User: What surface does this 65-residue minibinder cover on its target, an AAA+ ATPase domain-containing protein?

Target: MENNEKTIIPRAYTYEDLARKKYKTIDLSPQWAEHLGEVERSGTLLIYGDSGHGKTTYALQLMKELCQKEKVLYNSLEEYGSKSLLVNLDRYGLKQYHKRYTLQKENIDKMMLRLDRPQQPKIVFIDSIQECFDGKPARLYNKLIEAFPNTLFIGISQTDSKGNPKGAVANKFYWLSQNRIFVKDFRAYIEKTRTGANELEPYLISSEKAQEREFKLLKTS

Starting binder: MIDPAALGLTEAEFRAIVKEHRRIVMGERAFRISERNGSSFRRYSPAFRAYIERQAAKVRRRRAA

Expert: It covers strands around Phe182 and Tyr189, neighbouring loops, and a helix bearing Glu214 and Leu218. All structures and binding changes here are computed, not measured. Tyr48 and residues numbered above 65 are the target's; the rest are the binder's.

User: Loop residue Arg42 hydrogen-bonds to Glu201 through its backbone. Is predicted binding diminished by Arg42Ala?

Expert: No, it is about the same, so the start remains the working design. Alanine only grazes Glu214, but a new Arg29 salt bridge to Glu191 may compensate.

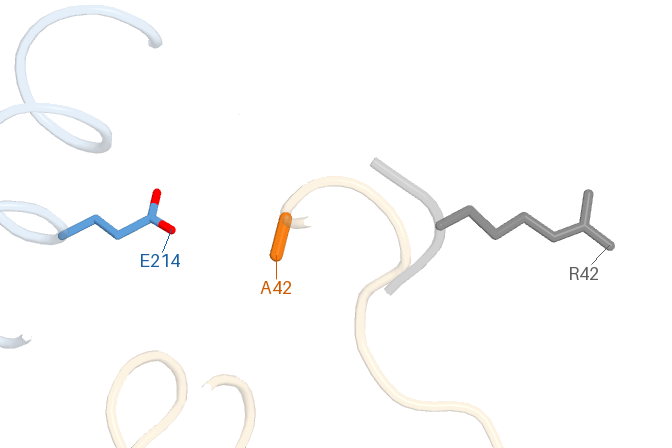
Arg42Ala near Glu214, with the old side chain gray, the new one orange and target residues blue. Only one of the repeated predictions is pictured each time, with dashes for its possible hydrogen bonds; the text goes by what most predictions agree on, which may be fewer bonds.

User: Ala57, in helix 3, has no steady target contact. Would Ala57Glu hurt the modelled grip?

Expert: No, binding is expected to hold steady, probably because glutamate makes no lasting contact either. It is not kept.

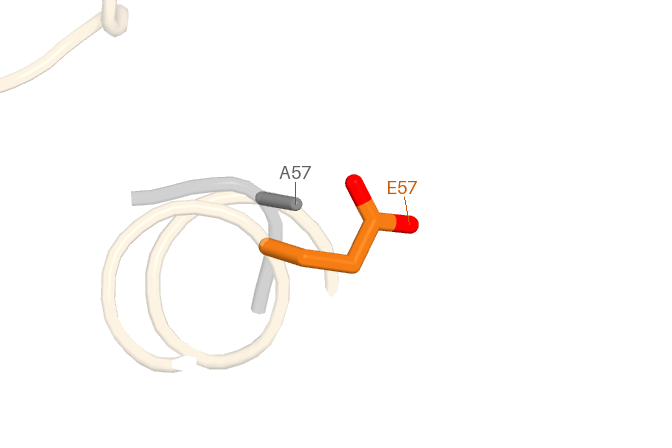
Ala57Glu, with no target residue close enough to draw.

User: Loop residue Ser45 hydrogen-bonds to Glu214. Would Ser45Thr be predicted to mature affinity?

Expert: Yes, predicted affinity rises, and this becomes the working design. Threonine keeps the bond and also rests against Glu214, so its extra methyl group plausibly improves the fit.

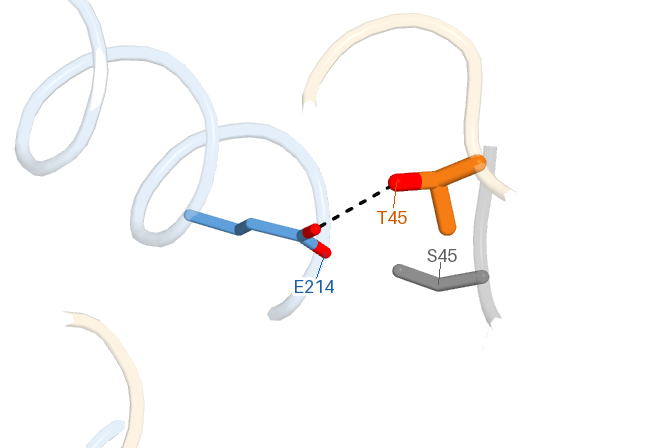
Ser45Thr beside target Glu214.

User: Phe48, in helix 3, grazes Glu214 and Leu218. Does Phe48Met retain less computed affinity than the working design?

Expert: Yes, it is predicted to retain less. Methionine brushes only Glu214, while Ile33 leaves Phe182 and Asn37 loses its bonds to the target backbone, suggesting that helix 2 shifts.

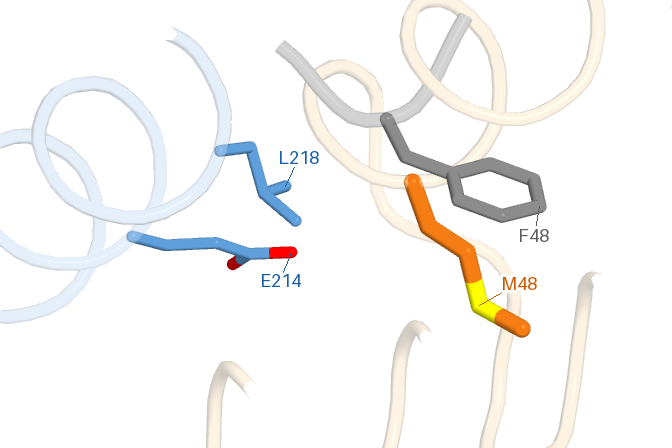
Phe48Met with target Glu214 and Leu218.

User: Loop residue Ser39 touches Leu200 and hydrogen-bonds to its backbone. Is modelled binding diminished by Ser39Ala?

Expert: Yes, it is diminished in the prediction. Alanine still touches Leu200 but lacks the bonding hydroxyl, which may matter in this setting.

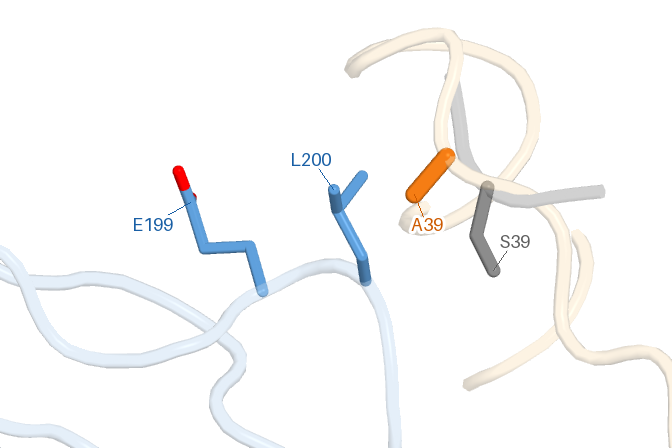
Ser39Ala with target Glu199 and Leu200.

User: Arg29, in helix 2, hydrogen-bonds to target Tyr48, Asn164 and the backbones of Lys162 and Gly163. Would Arg29Lys hurt the predicted grip?

Expert: Yes, it is expected to weaken binding. Lysine keeps the Tyr48 and Gly163 bonds but loses the others, perhaps because one amine spans fewer partners than arginine's broad guanidinium.

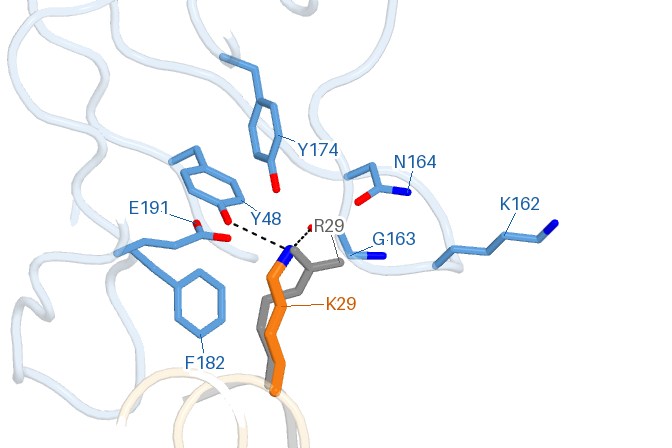
Arg29Lys among target Tyr48, Lys162, Gly163 and Asn164.

User: In the loops, Gly27 brushes Lys184 and Thr45 bonds to Glu214; Tyr51, in helix 3, meets Leu218 and Ser221. Would Gly27Lys+Thr45His+Tyr51Leu mature computed affinity?

Expert: No, predicted affinity erodes sharply. No reliable bound arrangement emerges, so contacts cannot show which substitution is responsible.

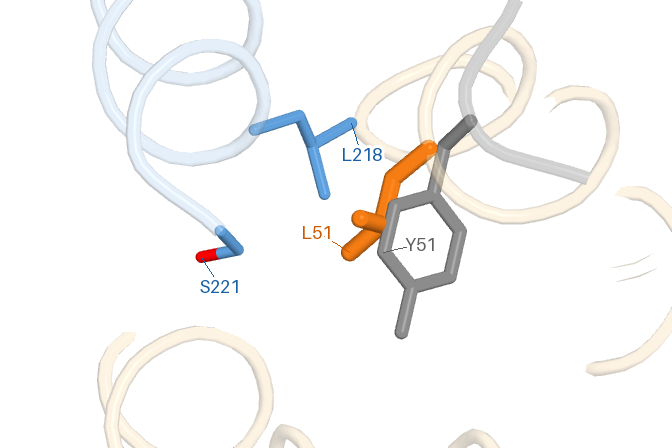
Tyr51Leu overlaid on the earlier pose, near target Leu218 and Ser221.

User: Asn37, in helix 2, hydrogen-bonds to the Ile190 and Glu199 backbones. Does Asn37Lys retain less predicted affinity?

Expert: Yes, computed affinity falls. Lysine forms a salt bridge with Glu199, which apparently cannot replace the short amide's bonds to the backbone.

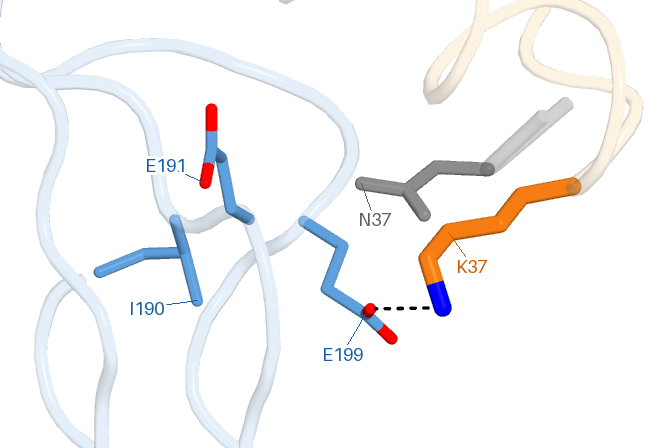
Asn37Lys with target Ile190, Glu191 and Glu199.

User: Ala30, in helix 2, sits against Phe182 and Tyr189. Is predicted binding diminished by Ala30Gly?

Expert: No, it is essentially undiminished, and the working design stays unchanged. Glycine only skims Phe182, suggesting that the methyl group contributes little.

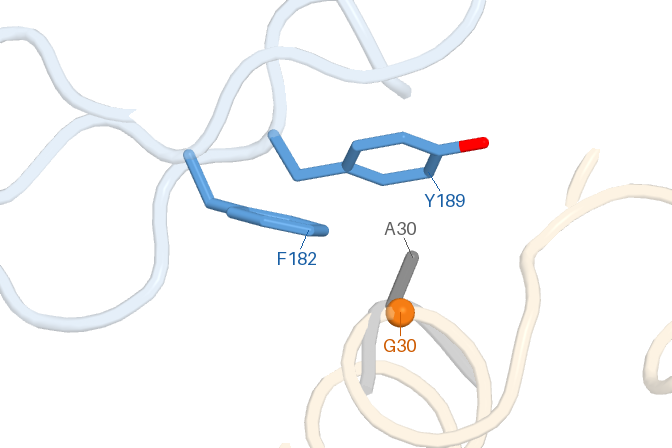
Ala30Gly facing target Phe182 and Tyr189.

User: Would Phe48Gln, replacing the ring that skims Glu214 and Leu218, hurt the modelled grip?

Expert: Yes, weaker binding is predicted. Glutamine touches Glu214 and adds a backbone hydrogen bond to it, but Arg29 loses its bond to Lys162 and Asn37 its bond to Glu199, possibly outweighing the gains.

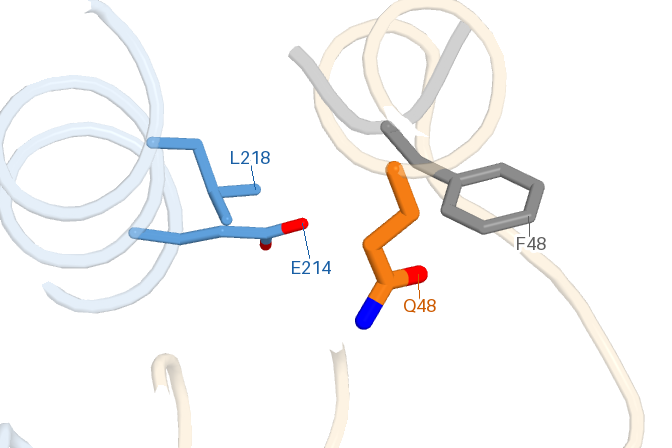
Phe48Gln with target Glu214 and Leu218.

User: His21, in helix 1, bonds to Glu214 and touches Leu218; Ser39 bonds to Leu200, and Phe48 grazes the target helix. Would His21Met+Ser39Ala+Phe48Met mature predicted affinity?

Expert: Yes, computed affinity improves, and all three enter the working design. Met21 lies against Leu218, Ala39 against Leu200 and Met48 against Glu214. Two of these substitutions were unfavorable alone. Nonpolar Met21 may suit Leu218, or the methionines may fit jointly, but no design isolates His21Met.

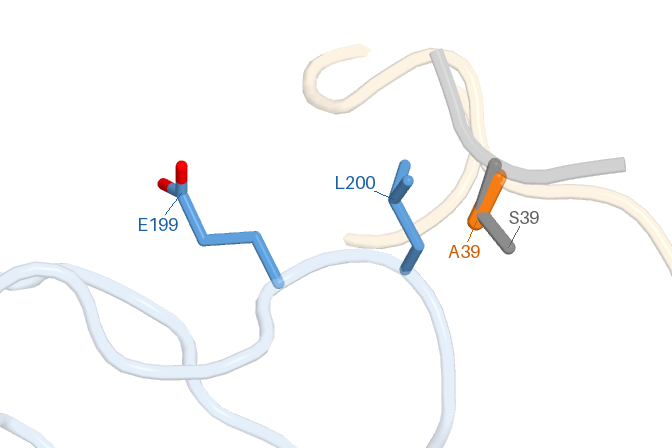
Ser39Ala within the combination, beside target Glu199 and Leu200.

User: Ile24, in helix 1, contacts Leu217 and Leu218, Arg29 holds its hydrogen-bond network, and Val59, in helix 3, has no steady partner. Does Ile24Val+Arg29Lys+Val59Arg retain less modelled affinity?

Expert: No, it is predicted to retain about the same, and is not kept. Val24 holds both leucines and adds Ser221, while Arg59 stays unengaged. Lys29 keeps the Asn164 bond this time, which may soften its cost.

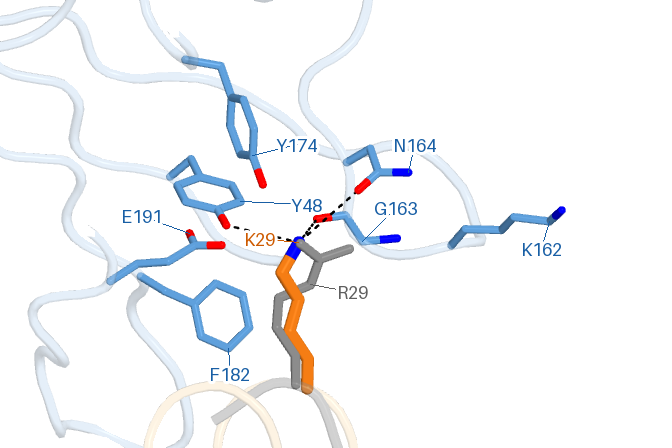
Arg29Lys near target Tyr48, Asn164 and Phe182.

User: Arg29 also leans on target Tyr48 and Phe182, Arg36 in helix 2 brushes Glu191, and Arg42 now salt-bridges Glu201. Is predicted binding diminished by Arg29Lys+Arg36Leu+Arg42Met?

Expert: Yes, it is diminished in the model. Lys29 still bonds to Asn164 but trades that aromatic packing for Tyr174, Leu36 finds no steady partner, and neutral Met42 cannot form the salt bridge. Any of these could contribute.

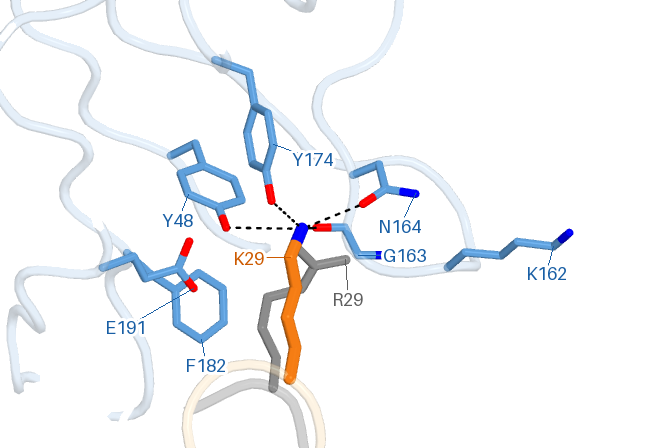
Arg29Lys near target Tyr48, Tyr174 and Phe182.

User: Ile24 touches Leu217 and Leu218, Ala30 meets Phe182 and Tyr189, and Ala47, in helix 3, touches Phe215. Would Ile24Lys+Ala30Val+Ala47Arg hurt the computed grip?

Expert: Yes, much weaker binding is predicted. Lys24 loses Leu217, Val30 keeps both rings, and Arg47 spreads over Gln211, Glu214 and Phe215. Charge beside the leucines or added bulk may be responsible, though their effects cannot be separated.

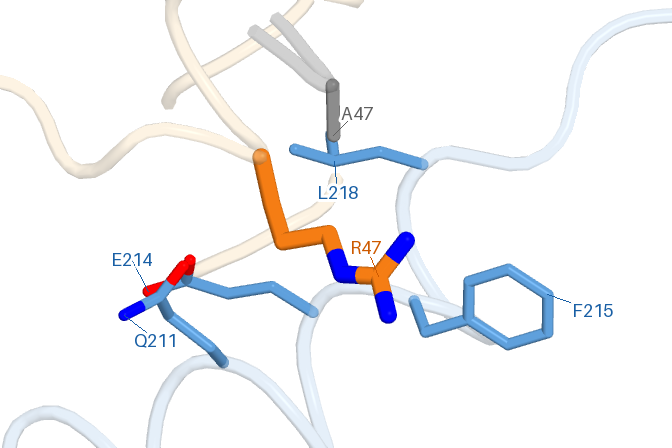
Ala47Arg with target Gln211, Glu214, Phe215 and Leu218.

User: Ala30 still rests on Phe182 and Tyr189. Would Ala30Gly mature predicted affinity in the present working design?

Expert: Yes, modelled affinity rises, and glycine is carried forward. It only skims the rings, but Asn37 gains a bond to the Glu191 backbone, Ser40 pairs backbones with Leu200, and Phe41 reaches Arg187. Removing the methyl may let the binder settle, although the earlier neutral result suggests this depends on the other substitutions.

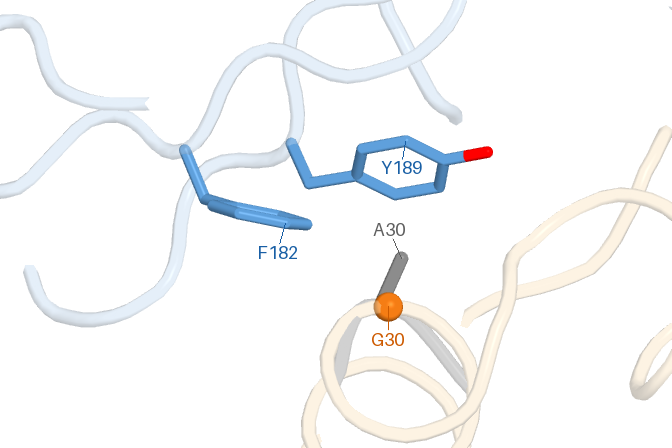
Ala30Gly beside target Phe182 and Tyr189.

User: Gly30 skims those rings, Arg42 pairs with Glu201, and Ala47 touches Glu214 and Phe215. Does Gly30Leu+Arg42Tyr+Ala47Leu retain less computed affinity?

Expert: Yes, far less is predicted. The binder cannot be placed reliably, so crowding at the two small positions and loss of the charge pair are only possible explanations.

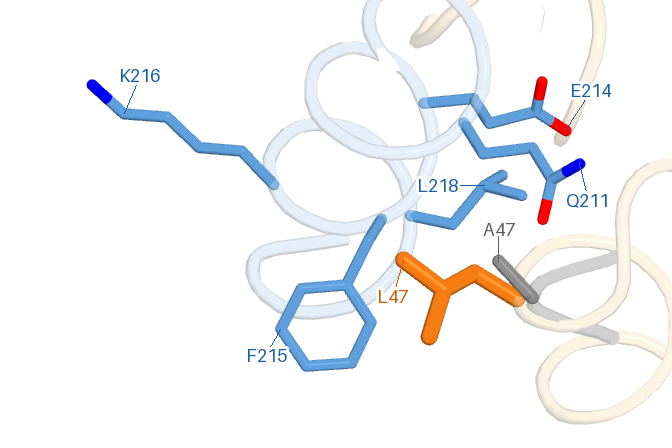
Ala47Leu overlaid on the earlier pose, near target Gln211, Glu214 and Phe215.

User: Ile24 meets the leucines, Arg29 bonds to target Tyr48 and the Gly163 loop, and Met48 brushes Arg187, Glu214 and Leu218. Is predicted binding diminished by Ile24Val+Arg29Glu+Met48Glu?

Expert: Yes, greatly, and no dependable complex is modelled. Glutamate cannot donate arginine's hydrogen bonds, and Glu48 might repel Glu214, but neither effect is isolated.

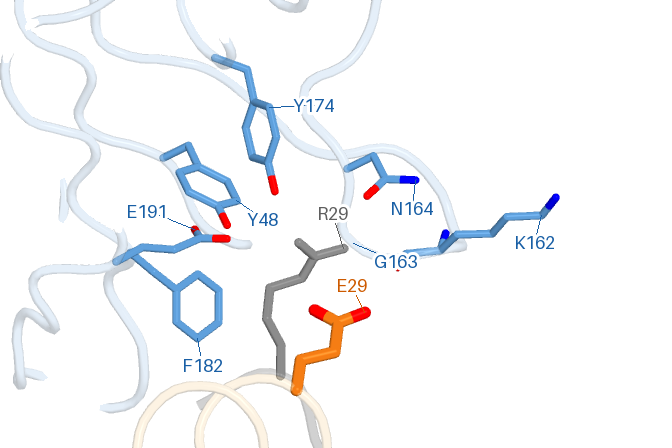
Arg29Glu overlaid on the earlier pose, among target Tyr48, Gly163, Asn164 and Glu191.

User: Which design comes out best overall?

Expert: Predicted binding is far better than at the start with His21Met+Ala30Gly+Ser39Ala+Ser45Thr+Phe48Met: MIDPAALGLTEAEFRAIVKEMRRIVMGERGFRISERNGASFRRYTPAMRAYIERQAAKVRRRRAA

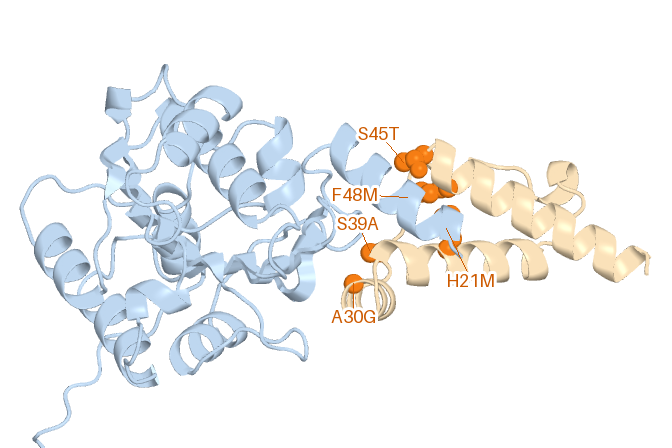
The final complex, with the target pale blue, the binder pale orange and changed side chains as orange spheres.

User: What does this target want from a binder?

Expert: The predictions favor nonpolar surfaces at binder positions 21, 24, 25 and 51 around Leu218, with Met26 and Ile33 covering the strands. They favor arginine at 29 for its hydrogen-bond network, asparagine at 37 for the target backbone, and threonine at 45 against Glu214. Positions 30 and 47 seem best kept small, while Ala39 and Met48 are favored only in the combination with Met21.

They discourage lysine at 37 and glutamine at 48. Less certainly, since the evidence comes from combined substitutions, they argue against charge at 24, acids at 29 or 48, and bulk at 30, 45 or 47.